# Side-chain changes in a minibinder against a Klebsiella oxytoca protein

The target was an acyl-CoA dehydrogenase family protein from Klebsiella oxytoca.

Target sequence: MKHPATDEWARRLAEIRHLMAEQAASLDASGDFPRDNIDRLRQRGFLSLAVPLQYGGAGADLPRLQQAIAAIAWGEPATALIVCMQYLHHLRLAENENWSEPLRQRVFHDAVERGGLINSLRVEPELGSPARGGLPQTVATRRAPGW

Starting binder sequence: MEELEELFDMAFDALDNSSPEALERAADEMLEIAERMIRETRNDPERRKERALAVSLLALFQMAYLMKEQNKDDDDDDETFKKMVREIKKELLS

Modelled complex:
């Protein structure tokens, strides 16, 4: 049974809002991938919130995931979009019958221990809408040369 | 904000439909709009709230789709998602 740590969670959200906002002007000017923001979220466990408890994640419920995304988006929306897709990838992988358990464990282990990110080029066919570029799902399962 | 308010209306209509397919289609459209809004308004601090709302609504909608796909259809879930959409608007506009 989860104890509601309301003060701590609210404090973590307020911190995230502040940290994400610190980088917003610089990122708006450059358009670069938000590496510093992602690193700060990784350090605070925000990248693996949706990973189930059995794999070492936080097992966060929908209200918590939405609050995290809103806090990130308030500060820096491009980072929030990336993190939103990560949460969706984790939620789909937890329930996807097509994944073997060893593969699922490897993906979640990487996310929890190293803050690894999933993108459609690495785990394409099991993720639903991992990257909507207009490509058929079958084509999305193949990587560039050297796959 | 006008385009964003239309997105909230679309989200409510899709939640009323309750089918995972309708939610997935709406989520795909919202992702495209959110990516476009972020790209086109990246250097405009006055539109930070719009970008935040678009991404937050997209996230909720994607998760609502996933919950419907994994669970049996349940009318209580639709009311819960609609309540959360309203909460997103309050949090980001406050």
């Amino acid at each position: 049974m989860k104890h509601p740590a309301t003060d701590e969670w609210a404090r973590r959200l307020a911190e995230i809002r502040h940290l994400m906002a610190e980088q917003a002007a610089s990122l708006d000017a450059s358009g670069d991938f938000p590496r510093d923001n992602i690193d700060r979220l990784r350090q605070r466990g925000f990248l693996s919130l949706a990973v189930p408890l059995q794999y070492g994640g936080a097992g966060a419920d929908l209200p918590r995931l939405q609050q995290a995304i809103a806090a990130i988006a308030w500060g820096e929306p491009a980072t929030a979009l990336i993190v939103c897709m990560q949460y969706l990838h984790h939620l789909r992988l937890a329930e996807n019958e097509n994944w073997s358990e060893p593969l699922r464990q490897r993906v979640f282990h990487d996310a929890v221990e190293r803050g690894g990110l999933i993108n459609s080029l690495r785990v394409e066919p099991e993720l639903g809408s991992p990257a909507r570029g207009g490509l058929p799902q079958t084509v999305a399962t193949r990587r560039a040369p050297g796959w | 904000m006008e385009e964003l308010e239309e997105l909230f209306d679309m989200a409510f209509d899709a939640l009323d439909n309750s089918s995972p397919e309708a939610l997935e289609r709406a989520a795909d459209e919202m992702l495209e709009i959110a990516e476009r809004m972020i790209r086109e308004t990246r250097n405009d601090p006055e539109r930070r709230k719009e970008r935040a709302l678009a991404v937050s609504l997209l996230a909720l909608f994607q998760m609502a789709y996933l919950m419907k796909e994994q669970n049996k259809d349940d009318d209580d879930d639709d009311e819960t998602f609609k309540k959360m959409v309203r909460e997103i608007k309050k949090e980001l506009l406050s």

All structures and effects on binding described here were computed, not measured.

## Step 1: Ala52Ile

Ala52Ile, in the binder's third helix, was predicted to bind worse than the starting design. Both side chains lay against target Ala73 and Trp74, so the extra bulk found no new partner, while binder Met84 lost contact with target Pro63. The site probably suits a small residue.

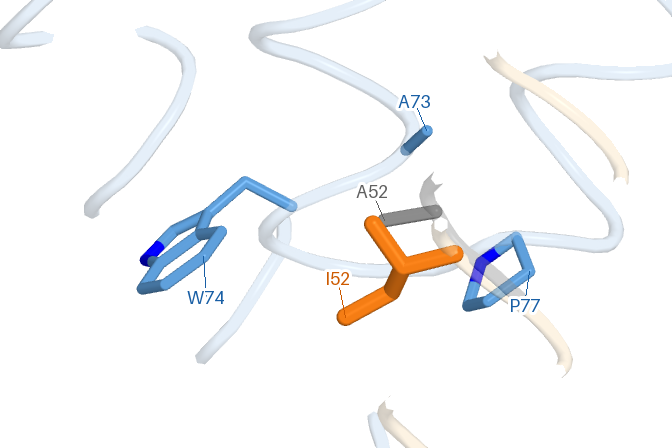
Ala52Ile beside target Ala73, Trp74 and Pro77, with the old side chain in gray, the new one in orange and target residues in blue. Each close-up shows one of several predicted models, with close polar atoms joined by dashes; a bond that most other predictions lack is treated as absent in the text.

## Step 2: Lys49Tyr and Ala59Asn

Together, Lys49Tyr and Ala59Asn in helix 3 scored far below the starting design, still the current lead. Lys49 had rested on target Trp74, and Ala59 on target Ile69 and Cys84, but the variant could not be placed reliably. Burying a polar amide in that nonpolar patch may have been costly, though the tyrosine could also have been responsible.

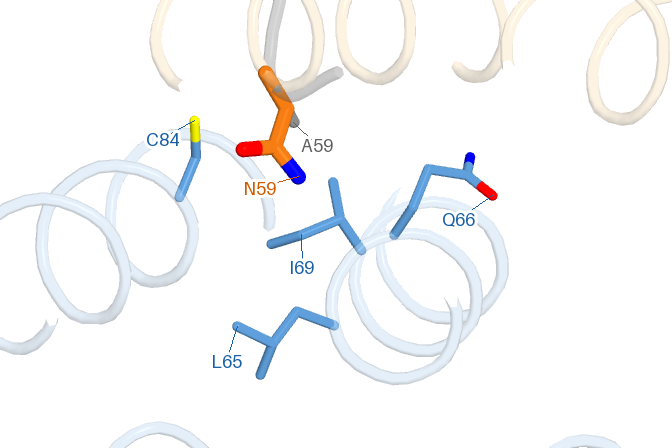
Ala59Asn among target Leu65, Gln66, Ile69 and Cys84.

## Step 3: Met63Gly

Met63Gly was predicted to diminish binding. The methionine had reached from helix 3 into a cluster of target leucines, Leu62, Leu65 and Leu88, whereas glycine only grazed Leu62. Binder Val55 also lost target Ala73. Removing the side chain likely left a hydrophobic hollow unfilled, and glycine tends to destabilize helices.

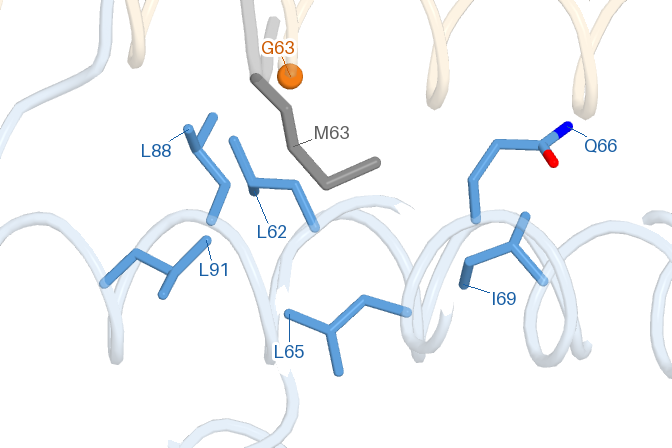
Met63Gly with target Leu62, Leu65, Leu88 and their neighbours.

## Step 4: Val55Arg and Met63Val

The design carrying Val55Arg and Met63Val was predicted to bind far more weakly, and yielded no trustworthy complex. In the current lead, Val55 sat against target Ala73, Ala80 and Leu81, a plausible misfit for a long, charged arginine. Valine at 63 might also have fallen short of the leucine cluster, and the two effects could not be separated.

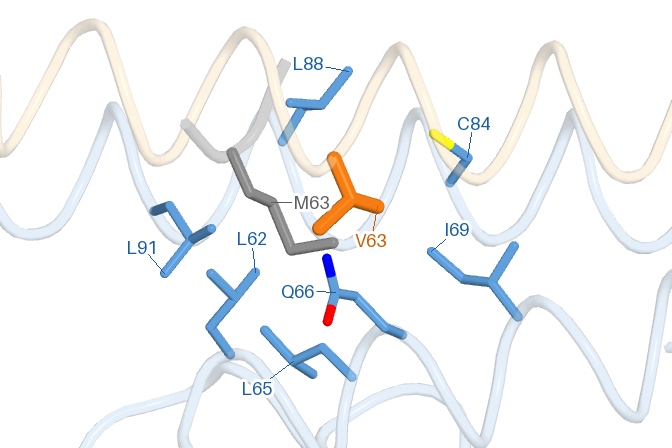
Met63Val facing target Leu62, Leu65, Ile69 and Leu88.

## Step 5: Arg48Glu

With Arg48Glu, the binder scored far below the current lead. Arg48, early in helix 3, had lain against target Trp74 and hydrogen-bonded to its backbone. Glutamate is shorter, oppositely charged and unable to donate such a bond. This suggests that the arginine was an anchor, although the variant's placement was too uncertain to inspect.

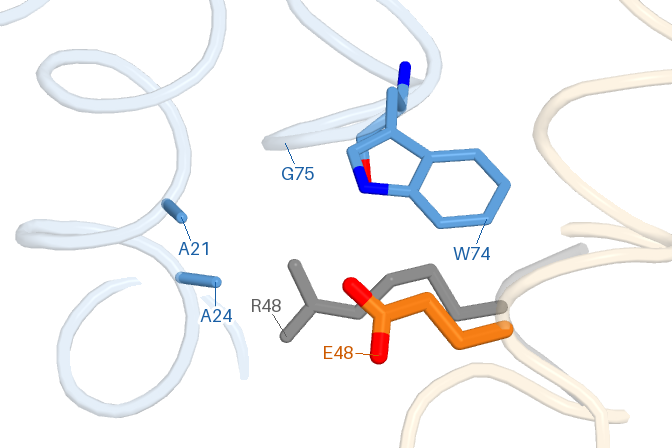
Arg48Glu near target Ala21, Ala24, Trp74 and Gly75.

## Step 6: Leu66Asn

Weaker binding was predicted for Leu66Asn, toward the far end of helix 3. Leucine had pressed against target Leu91 and Arg92. Asparagine instead hydrogen-bonded to target Glu95, and the binder shifted position. The new polar link apparently did not repay the lost packing.

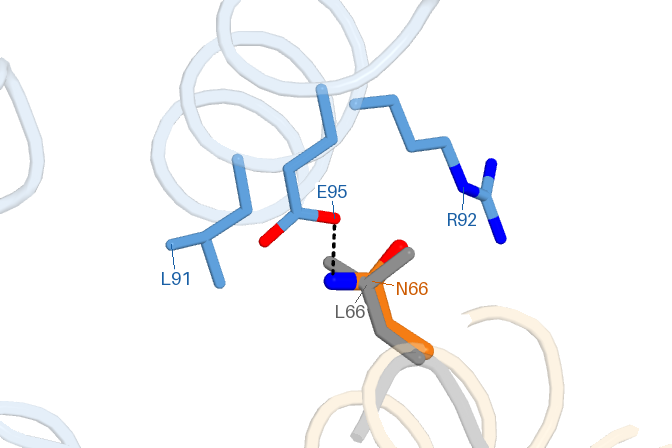
Leu66Asn alongside target Leu91, Arg92 and Glu95.

## Step 7: Tyr65Phe and Leu66Tyr

Tyr65Phe with Leu66Tyr left predicted binding about unchanged, and the pair was not kept. Tyr66 preserved the contacts with target Leu91 and Arg92, suggesting that another large side chain could serve there. Phe65 met target Ala131 and Arg132, where Tyr65 had lacked a stable partner. Binder Glu24 gained a salt bridge to target Arg132, but binder Val55 lost target Ala80.

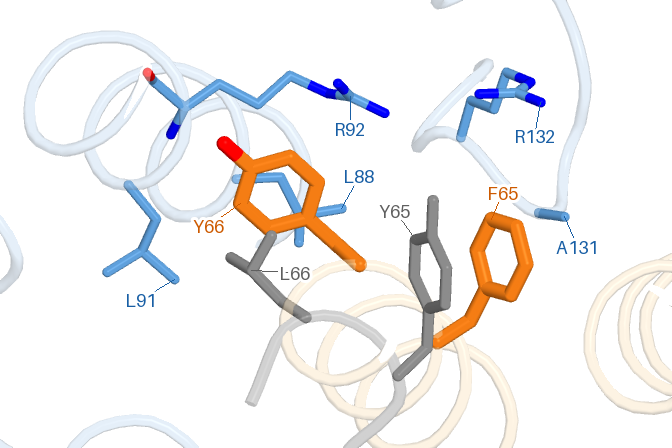
Tyr65Phe and Leu66Tyr with target Leu88, Leu91, Arg92, Ala131 and Arg132.

## Step 8: Leu58Tyr and Gln62Glu

Leu58Tyr and Gln62Glu, midway along helix 3, were predicted to boost binding, and this design became the current lead. Leu58 had only brushed target Leu81, while the larger tyrosine settled against both Leu81 and Met85. Glu62 retained glutamine's contact with target Leu88, and binder Gln70 gained a hydrogen bond to the backbone of target Leu91. Fuller coverage of the hydrophobic surface is a reasonable explanation, but neither substitution was tested alone.

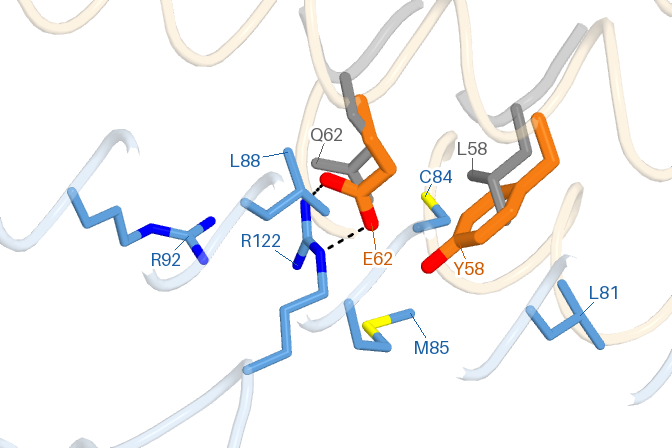
Leu58Tyr and Gln62Glu amid target Leu81, Cys84, Met85, Leu88 and Arg92.

## Step 9: Glu69Gln

Adding Glu69Gln gave a design predicted to bind more tightly, and it was carried forward. Neither residue at this helix 3 position held a consistent contact with the target. Elsewhere, binder Tyr58 picked up target Cys84, and binder Ile88 met target Gln66. Any benefit from removing the charge seems to have been indirect.

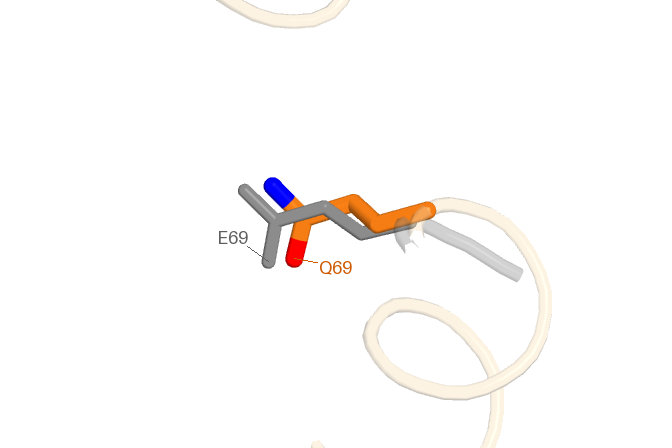
Glu69Gln, with no target residue near enough to draw.

## Step 10: Pro20Leu

Pro20Leu, in helix 2, scored above the current lead and replaced it. Position 20 had no lasting target contact before or after. Binder Gln69 gained a hydrogen bond to target Arg92, while binder Ile38, Tyr58 and Met63 lost target Leu81, Met85 and Leu65, respectively. Replacing proline may have adjusted the binder's own fold, but these mixed contact changes do not explain the gain.

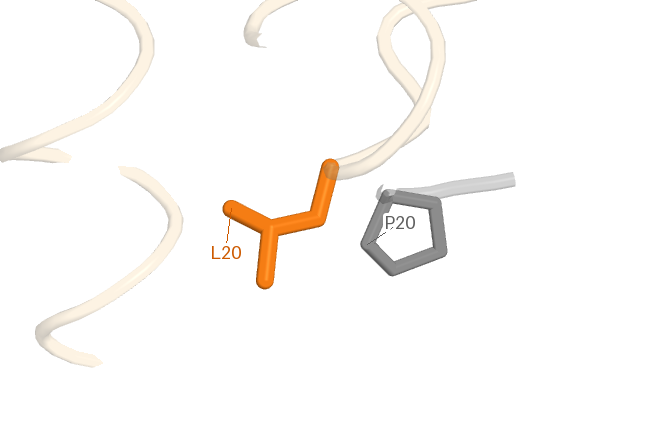
Pro20Leu, with the old binder overlaid on the new pose and no target residue close enough to show.

## Step 11: Glu87Ala

Glu87Ala scored about level with the current lead and was not adopted. Neither side chain engaged the target steadily from this spot in helix 4. Binder Tyr58 lost target Cys84 and binder Leu92 lost target Trp74, without evident cost.

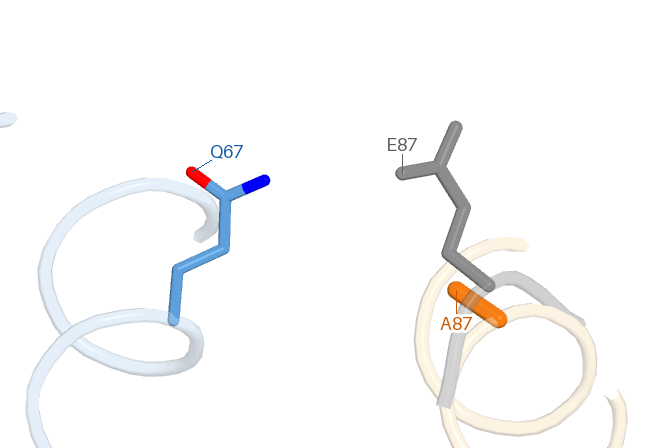
Glu87Ala near target Gln67.

## Step 12: Leu31Met and Met84Val

Combining Leu31Met and Met84Val was predicted to diminish binding sharply. In helix 2, Met31 made fuller contact with target Leu81 than leucine had. In helix 4, Met84 had spanned target Leu62, Pro63 and Gln66, whereas valine touched Gln67 instead. The binder moved, and its Met63 lost target Gln66. Shortening residue 84 is a plausible cause, though the pairing leaves that unproven.

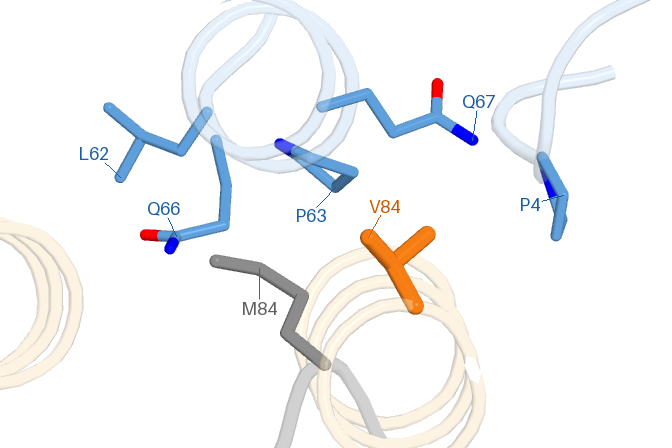
Met84Val beside target Leu62, Pro63, Gln66 and Gln67.

## Step 13: Arg42Gly and Tyr65Leu

The variant with Arg42Gly and Tyr65Leu was predicted to bind better and became the current lead. Gly42, in a loop, gave up most of arginine's contact with target Asp28. Its neighbour Asn43, however, now nestled against target Ala24 and formed hydrogen bonds with that residue's backbone and with target Asp28. Leu65 reached target Arg132, while binder Gln69 lost its bond to target Arg92. Glycine's flexibility may have let the loop settle, but the leucine could equally have contributed.

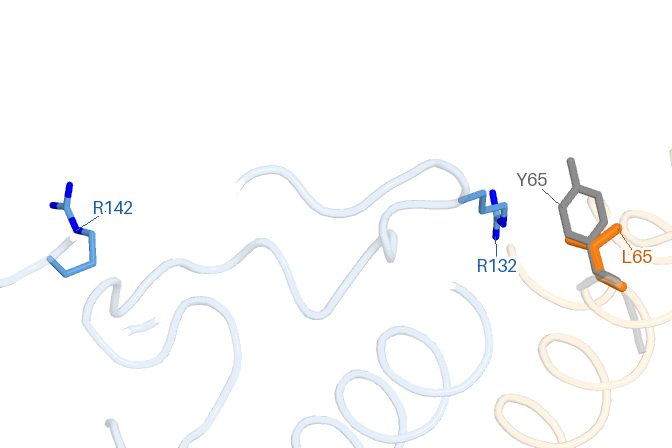
Tyr65Leu with target Arg132 and Arg142.

## Step 14: Ser56Leu and Phe81Leu

Much weaker binding was predicted for Ser56Leu with Phe81Leu. In helix 3, position 56 exchanged a backbone hydrogen bond to target Gln66 for packing against target Ile69, Ala70 and Ala73. In helix 4, Leu81 failed to keep phenylalanine's hold on target Leu62. Binder Ile38 and Met63 gained target Ala78 and Leu65, respectively, but binder Asn43 lost its newly made contacts. Added bulk at 56, the missing ring at 81, or both may have disturbed the fit.

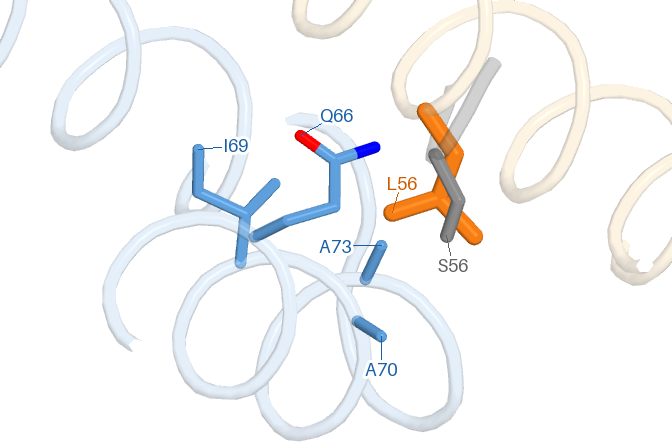
Ser56Leu facing target Gln66, Ile69, Ala70 and Ala73.

## Step 15: Lys49Met and Arg51Phe

Lys49Met and Arg51Phe together scored far below the current lead. Met49 scarcely reached target Trp74, on which lysine had rested, while Phe51 kept arginine's contact with target Pro77. Binder Asn43 again lost its links to target Ala24 and Asp28. Removing positive charge from this end of helix 3 may have mattered, given the target's acidic Asp28 and Glu76.

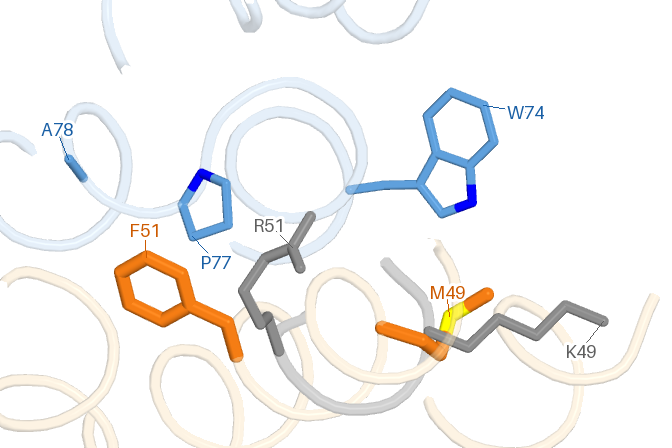
Lys49Met and Arg51Phe beside target Trp74, Pro77 and Ala78.

## The resulting design

The best design came from step 13 and was predicted to bind far better than the start. It carried Pro20Leu, Arg42Gly, Leu58Tyr, Gln62Glu, Tyr65Leu and Glu69Gln.

Final binder sequence: MEELEELFDMAFDALDNSSLEALERAADEMLEIAERMIRETGNDPERRKERALAVSLYALFEMALLMKQQNKDDDDDDETFKKMVREIKKELLS

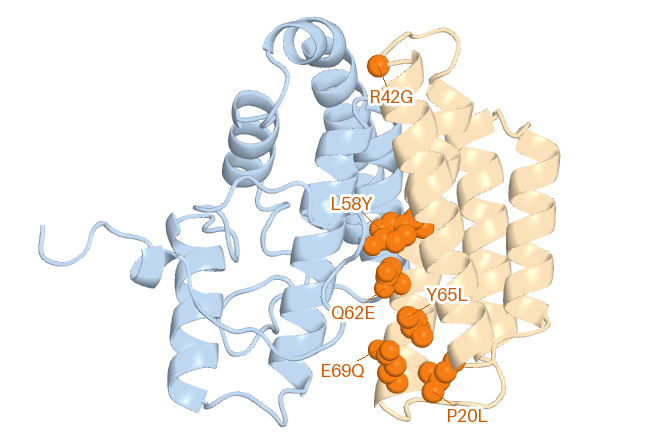
The whole final complex, with the target in pale blue, the binder in pale orange and side chains that differ from the start as orange spheres.

## What this target wants from a binder

The predictions favor a binder whose third helix matches the target's largely hydrophobic surface in both size and chemistry. That means small residues at binder positions 52 and probably 56 and 59, a compact nonpolar one at 55, and larger hydrophobic ones at 58, 63 and 66. Phe81 and Met84 appear to support this face from helix 4.

Around that core, the predictions favor polar contacts: binder Arg48 on the backbone of target Trp74, probably with Lys49 and Arg51 retained, and a loop that brings Asn43 to target Ala24 and Asp28. In the final model, binder Glu24, Asp28 and Glu62 formed salt bridges with target Arg132, while binder Lys72 and Glu91 paired with target Glu95 and Arg17, though none of these bridges was tested in isolation.

The clearest things to avoid in the binder are reversing the charge at 48, enlarging 52, stripping the side chain from 63 and making 66 small and polar. Paired substitutions also caution against charged or polar residues at 55 and 59, and against shrinking 81 or 84.